# Side-chain changes in a minibinder against a bacterial diphosphokinase

The target was 2-amino-4-hydroxy-6-hydroxymethyldihydropteridine diphosphokinase from Actinomycetota.

Target sequence: MRAFLGLGSNLGDRQAHLRTAVAGLPDVVAVSPLYETDPVGGPPQGAYLNAVVELDSDRSPRQLLSLAQELEVRAGRCRAERFGPRTLDIDVLLVGDLTVDEPDLVVPHPRMWQRRFVVAPLGDLAPDVVPVGALEASEGTVRRLTLTLSLNEVGGRDR

Starting binder sequence: SRRYNREIDEKFSNRDLDILENIMNAVAPSGNIELMAEEVIEFLPGASIDDIISFFKVLGGMPDDLAKELKAKLEEERKKLQ

Backbone model:
Amino acid sequence: MRAFLGLGSNLGDRQAHLRTAVAGLPDVVAVSPLYETDPVGGPPQGAYLNAVVELDSDRSPRQLLSLAQELEVRAGRCRAERFGPRTLDIDVLLVGDLTVDEPDLVVPHPRMWQRRFVVAPLGDLAPDVVPVGALEASEGTVRRLTLTLSLNEVGGRDR
Amino acid sequence: SRRYNREIDEKFSNRDLDILENIMNAVAPSGNIELMAEEVIEFLPGASIDDIISFFKVLGGMPDDLAKELKAKLEEERKKLQ
């Protein structure tokens, strides 16, 4: 089944957190361009890095969520005292044509079409799954970056 | 972005959840509970204090003793709006 996961990081070495997430995910077939995303509302803060990953996976939505949680725990929280925000967020967006409606897991993700930081990178990977007009109707300020999550070193080998 | 949780997502609008997440990202790393309470009341003056505490415990991982401190500070800050 084609599955799509949303990746986000706002704190610390954001690119390294996303790269580690991709490396820890099984069955990755594609990774979107990176986007930089401005936070909406609240006090001033740094921007997010966001991407979408496509998997060709036989895992259930629950199994994908468990894997996402495991990778988030490995990435840790930004701690000053004894709590704090995650340094890595992984959201289960789509898992084939499956629907799930559980207290801690809803698939398709209920907010994905409102989030430009999801819709823009998802449209780069799989325009066929993005509803017509969804990008224009989505919210947020995003900037597409040229950097990739590729394992190849930057430019030094096969330019 | 934040993990879906029906109990939390039912308590807040998407805008208010984004604001709470942004406050957590901006303030929680400092550990300054008083500043966190000030920012929450400034941006979400009418929100339920118990619902705010649930957000920080569930999504922020806030331990119970810090949550009690935050609740007291939120109540104190709300009184200043009168």
């Amino acid at each position: 089944m084609r599955a799509f996961l949303g990746l986000g990081s706002n704190l610390g070495d954001r690119q390294a957190h996303l790269r580690t997430a991709v490396a820890g995910l099984p069955d990755v077939v594609a990774v979107s361009p990176l986007y930089e995303t401005d936070p909406v509302g609240g006090p001033p803060q740094g921007a997010y890095l966001n991407a979408v990953v496509e998997l060709d996976s036989d895992r259930s939505p629950r199994q994908l969520l468990s894997l996402a949680q495991e990778l988030e725990v490995r990435a840790g929280r930004c701690r000053a005292e004894r709590f704090g925000p995650r340094t890595l967020d992984i959201d289960v967006l789509l898992v084939g044509d499956l629907t799930v409606d559980e207290p801690d897991l809803v698939v398709p993700h209920p907010r994905m079409w409102q989030r430009r930081f999801v819709v823009a990178p998802l449209g780069d990977l799989a325009p066929d799954v993005v509803p017509v007009g969804a990008l224009e109707a989505s919210e947020g300020t995003v900037r597409r970056l040229t950097l990739t999550l590729s394992l190849n070193e930057v430019g030094g080998r096969d330019r | 972005s934040r993990r879906y949780n029906r109990e939390i997502d039912e308590k807040f609008s998407n805008r208010d959840l984004d604001i709470l997440e942004n406050i957590m990202n901006a303030v929680a790393p400092s550990g300054n509970i008083e500043l966190m309470a000030e920012e929450v009341i400034e941006f979400l003056p009418g929100a339920s204090i118990d619902d705010i505490i649930s957000f920080f415990k569930v999504l922020g991982g806030m331990p119970d003793d810090l949550a009690k401190e935050l609740k007291a500070k939120l109540e104190e800050e709300r009184k200043k709006l009168q």

All structures and binding effects reported here came from predictions, not measurements.

## 1. D18N and A28V

In helix 2 of the starting binder, Asp18 grazed target Val40, and Ala28 rested on target Phe83. Together, D18N and A28V were predicted to be detrimental to binding, so the starting design remained the current lead.

Asn18 stayed peripheral, while Val28 also reached target Gly84 and Pro85. Binder Met24 and Ile33 lost their packing on that loop, suggesting crowding by valine, although neither change was tested alone.

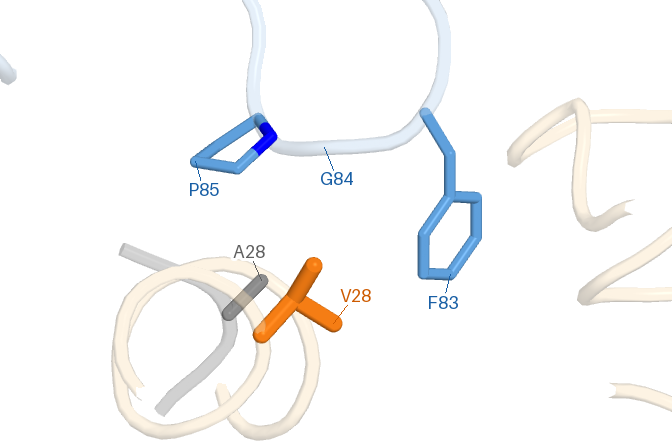
A28V, with the old side chain in gray, the new one in orange, and target Phe83, Gly84 and Pro85 in blue. The close-ups each come from a single predicted structure, whose polar contacts are dashed; the text goes by what most predictions agree on, which may be fewer bonds.

## 2. Y4R

Tyr4, in the binder's N-terminal loop, lay against target Asp104, Val106 and Pro110. The predicted effect of Y4R on binding was a large reduction.

The binder could no longer be placed reliably. A flexible, charged arginine probably could not substitute for an aromatic ring on this partly nonpolar patch.

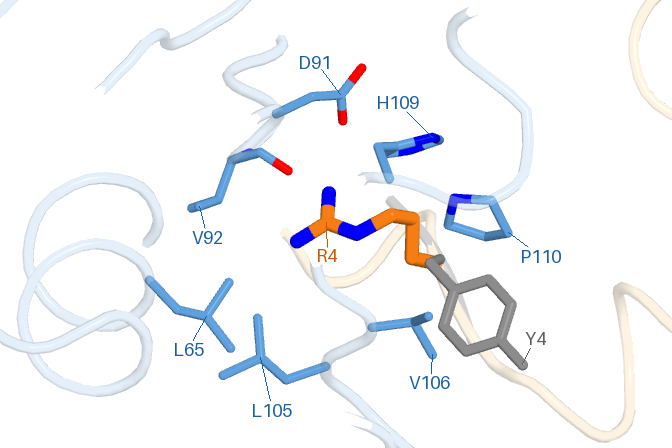
Y4R with target residues including Leu105, Val106, His109 and Pro110.

## 3. R6M

Arg6, in binder helix 1, formed a salt bridge with target Asp101, and both packed against and hydrogen-bonded to target Glu102 and Pro103. R6M gave a predicted affinity loss.

Met6 held no stable contact, and the binder shifted, suggesting that arginine's polar interactions had anchored this end.

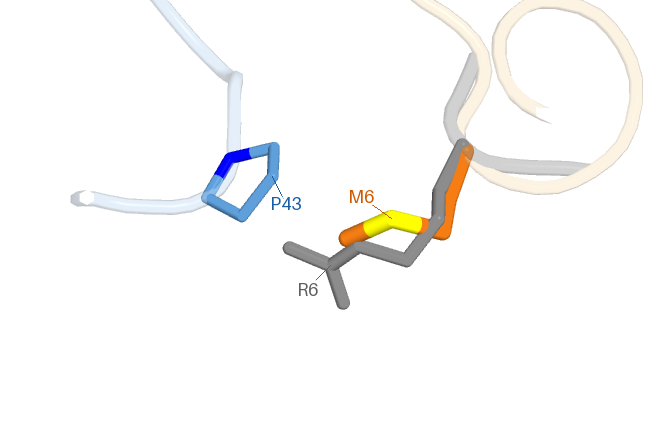
R6M with target Pro43, the old binder superimposed on the new pose.

## 4. N25Y

Asn25, in binder helix 2, hydrogen-bonded to target Asn10, Gln45 and Tyr48. N25Y was expected to be strongly detrimental to binding relative to the current lead.

Tyr25 lay against target Tyr48 and Pro85 and hydrogen-bonded to Asp89, while binder Asp65 lost its salt bridge with target Arg82. The ring was probably too bulky for a site that suited a compact amide.

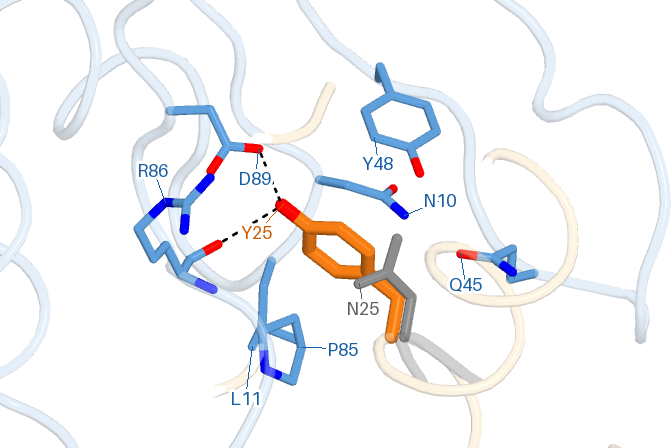
N25Y among target residues including Asn10, Gln45, Tyr48, Pro85 and Asp89.

## 5. R6D and S30L

Binder Arg6 engaged target Asp101 through Pro103, whereas Ser30 in helix 2 had no consistent partner. The computed effect of R6D with S30L was a large reduction in binding.

No reliable bound arrangement emerged. Repulsion between Asp6 and target Asp101 was a plausible cause, but S30L may have contributed.

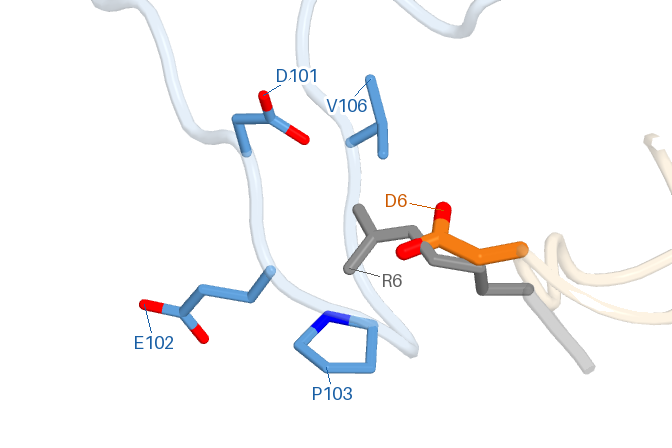
R6D with target Asp101, Glu102, Pro103 and Val106.

## 6. N22S

Asn22, in binder helix 2, hydrogen-bonded to the backbone of target Val40 and Gly41 and contacted Gln45. N22S left predicted affinity about level and was not retained.

Ser22 hydrogen-bonded to target Gly41 and Gln45, so a smaller polar residue apparently served much the same role.

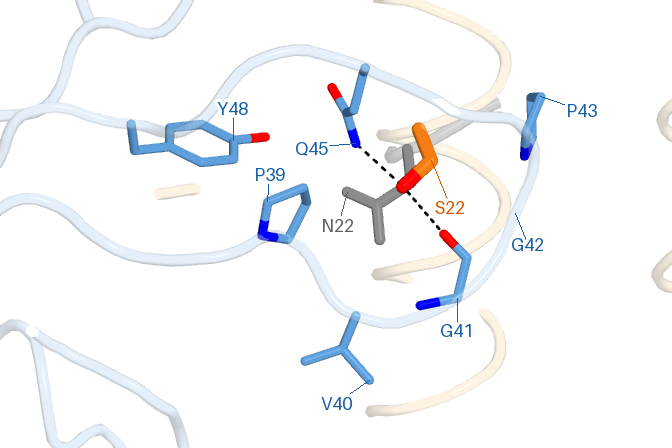
N22S with target residues including Val40, Gly41 and Gln45.

## 7. R6P and F43Y

Binder Arg6 paired with target Asp101, and Phe43 in binder helix 3 covered target Gly42 and Pro43. R6P with F43Y was predicted to be highly detrimental to binding.

Pro6 kept only packing against target Pro103, while Tyr43 added a hydrogen bond to the target Gly42 backbone. Losing arginine's interactions was the likelier cause, given R6M, though the changes were not separated.

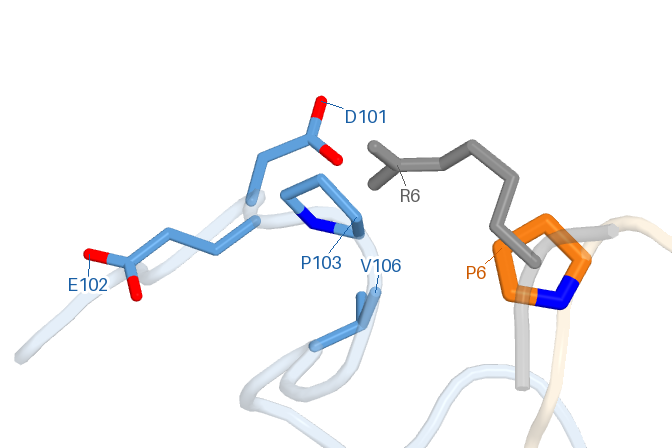
R6P with target Asp101, Glu102, Pro103 and Val106.

## 8. S13T and S30A

Neither Ser13, in a binder loop, nor Ser30, in helix 2, touched the target consistently. The modelled effect of S13T with S30A was a reduction in binding.

Neither replacement gained a lasting partner. Contacts were both made and lost elsewhere, leaving no clear explanation.

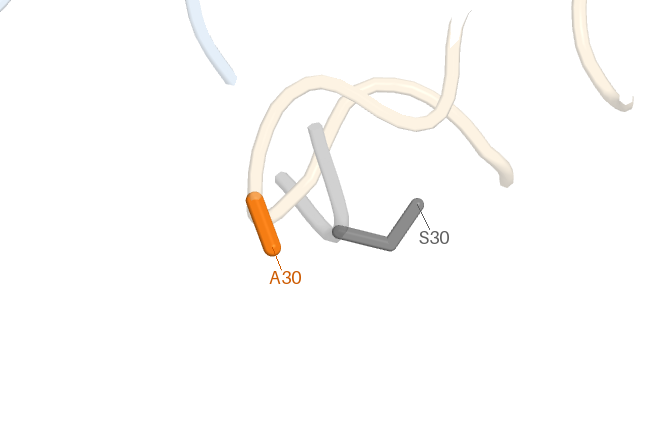
S30A, the old binder superimposed on the new pose, with no target residue near enough to draw.

## 9. N22Q

Binder Asn22 hydrogen-bonded to the target backbone at Val40 and Gly41. N22Q, which lengthened it by one methylene, produced a predicted affinity loss.

Gln22 kept the Val40 bond and touched target Pro39, but lost the Gly41 bond that both asparagine and serine had made. The longer side chain probably fitted this loop less well.

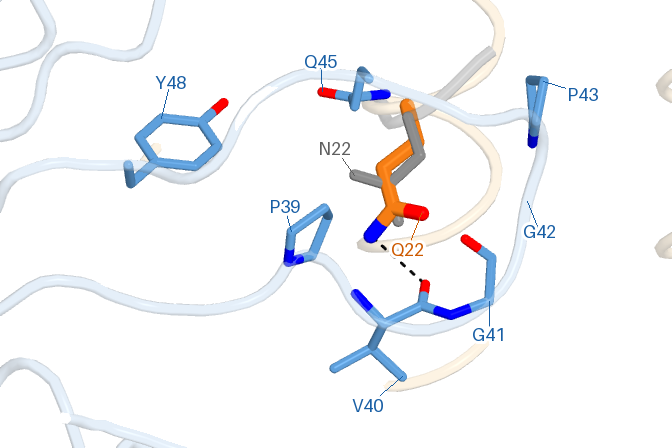
N22Q with target residues including Pro39, Val40, Gly41 and Gln45.

## 10. F43N

Binder Phe43 rested on target Gly42 and Pro43. F43N was predicted to be roughly neutral for binding and was not carried forward.

Asn43 only skimmed target Gly41 and Gly42, and contacts rearranged near the binder's N-terminus. The ring appeared dispensable, unless those rearrangements offset its loss.

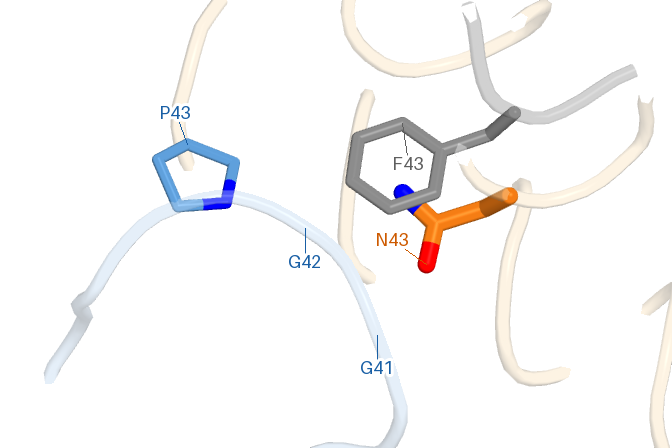
F43N with target Gly41, Gly42 and Pro43.

## 11. R2Y

Arg2, in the binder's N-terminal loop, sat near target Arg111 and Arg115. The predicted effect of R2Y on binding was an improvement, and this design became the current lead.

Tyr2 hydrogen-bonded to target Arg111. Exchanging a positive charge for a neutral polar group probably relieved repulsion from this basic patch.

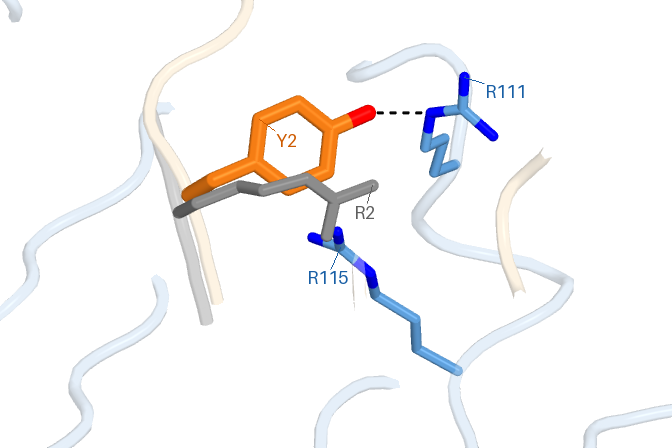
R2Y with target Arg111 and Arg115.

## 12. P29D

In the current lead, Pro29 of helix 2 touched target Cys78 and Pro85 and shared a backbone hydrogen bond with target Ala80. P29D brought a loss in computed affinity.

Asp29 traded those contacts for a salt bridge with target Arg79, which apparently did not make up for proline's close fit and rigidity.

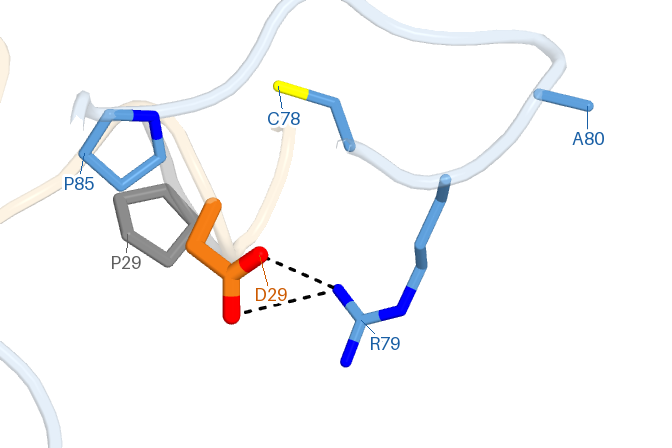
P29D with target Cys78, Arg79, Ala80 and Pro85.

## 13. D9Y

Asp9, in binder helix 1, formed a salt bridge with target Arg111. Relative to the current lead, D9Y was expected to be detrimental to binding.

Tyr9 touched target Pro110 and hydrogen-bonded to Arg111, but binder Tyr2 and Asn14 lost their bonds to that arginine. The charge pair probably mattered more than the added surface.

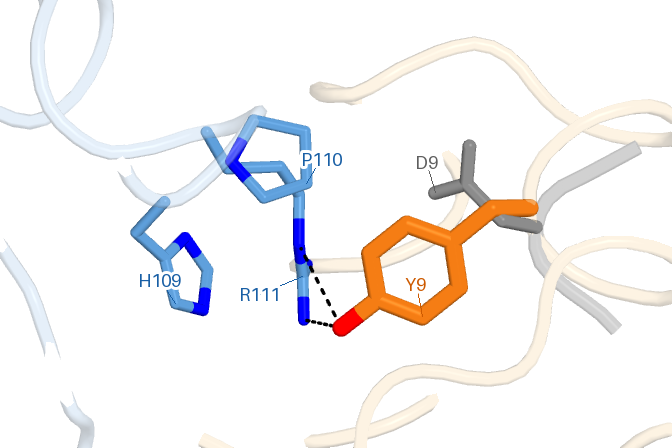
D9Y with target His109, Pro110 and Arg111.

## 14. L17D and S30Y

In binder helix 2, Leu17 and Ser30 made marginal contact with target Arg111 and Ala80, respectively. The modelled effect of L17D with S30Y was a large reduction in binding.

Asp17 gained a salt bridge with target Arg111, while Tyr30 found no stable partner. Binder Tyr2 lost its Arg111 bond, and Met24 and Pro29 lost packing against target Pro85 and Cys78, respectively. These losses may have outweighed the new bridge, and either change could have caused them.

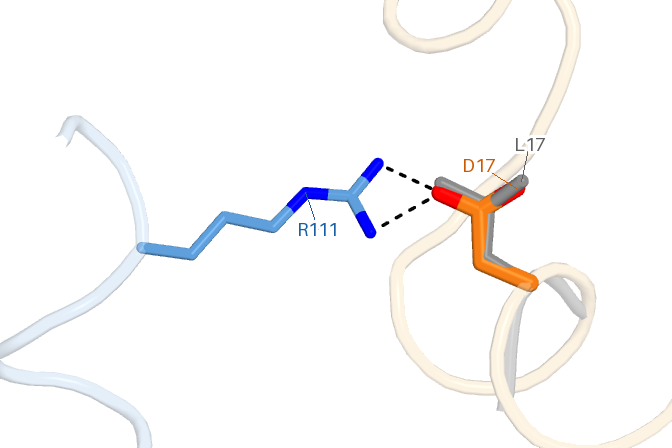
L17D with target Arg111.

## 15. G61D

Gly61, in a binder loop, lightly brushed target Arg82 and Phe83. G61D gave about the same predicted affinity as the current lead, which stayed in place.

Asp61 only grazed target Arg77 and Phe83, probably too loosely to matter.

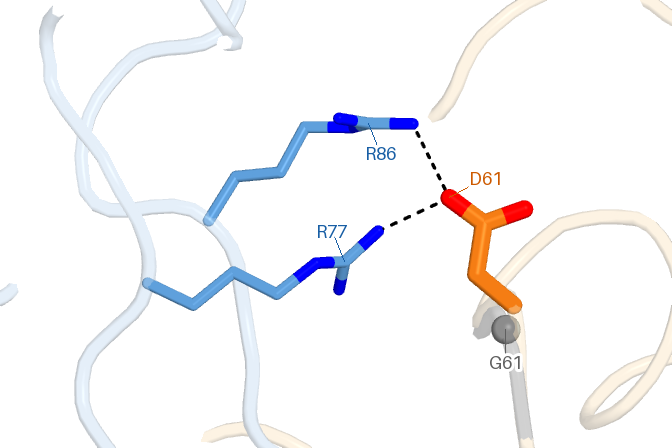
G61D with target Arg77 and Arg86.

## 16. N14T and G61D

Asn14, in binder helix 2, hydrogen-bonded to and lay against target Arg111, while binder Gly61 sat at the edge of target Arg82 and Phe83. N14T with G61D was predicted to be beneficial for binding, and both changes were retained.

Thr14 hydrogen-bonded to target Arg111 and Gln114 and touched Arg115, and Asp61 now formed a salt bridge with target Arg77. Binder Phe12 and Leu17 engaged Arg111 as Tyr2 released it. Because G61D alone had been neutral, the gain appeared to require N14T, acting either independently or with Asp61.

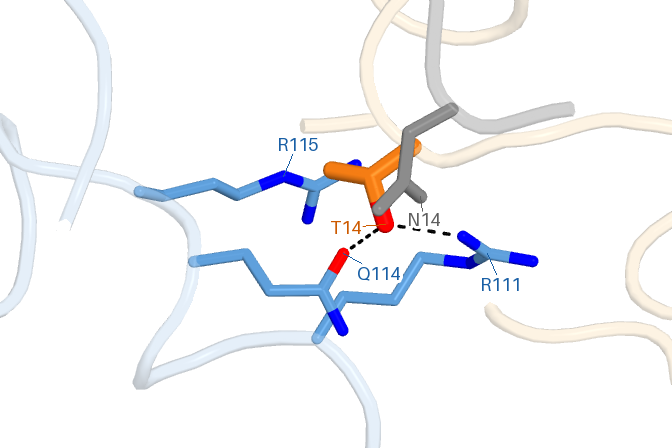
N14T with target Arg111, Gln114 and Arg115.

## Final design and target preferences

The best design combined R2Y, N14T and G61D, and its predicted binding was far better than that of the starting binder.

Final sequence: SYRYNREIDEKFSTRDLDILENIMNAVAPSGNIELMAEEVIEFLPGASIDDIISFFKVLGDMPDDLAKELKAKLEEERKKLQ

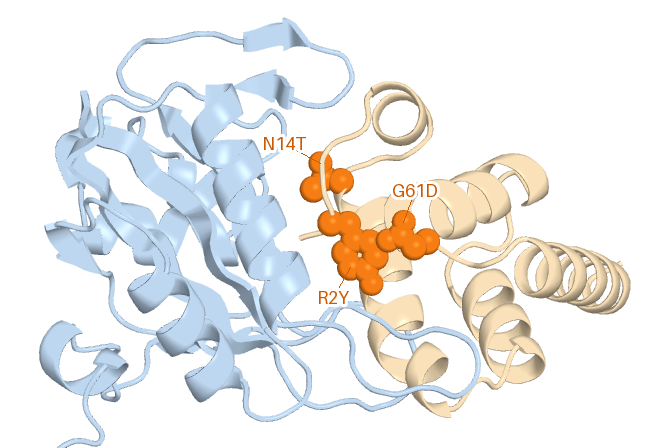
The final complex, with the target in pale blue, the binder in pale orange, and side chains that differ from the start as orange spheres.

The predictions favored an aromatic residue at binder position 4, against target Val106 and Pro110, and arginine at position 6, paired with target Asp101. Around target Arg111, Gln114 and Arg115, they favored aspartate at binder position 9, a small polar threonine at 14, and neutral tyrosine over arginine at 2. Tyr2 did not keep its hydrogen bond in the final design, so removing the charge may have been its main contribution.

Along binder helix 2, the predictions favored short polar side chains, namely asparagine or serine at 22 and asparagine at 25, together with proline at 29. Nonpolar binder residues, including Met24, Ala28, Ile33 and Leu66, surrounded target Phe83, although their individual roles were not isolated. Position 43 tolerated asparagine, and aspartate at 61 accompanied a predicted gain only alongside Thr14.

The predictions argued against replacing binder Tyr4 or Arg6, enlarging residues 22 or 25, and placing positive charge beside the target's arginine patch. They also disfavored new salt bridges that came at the expense of existing packing.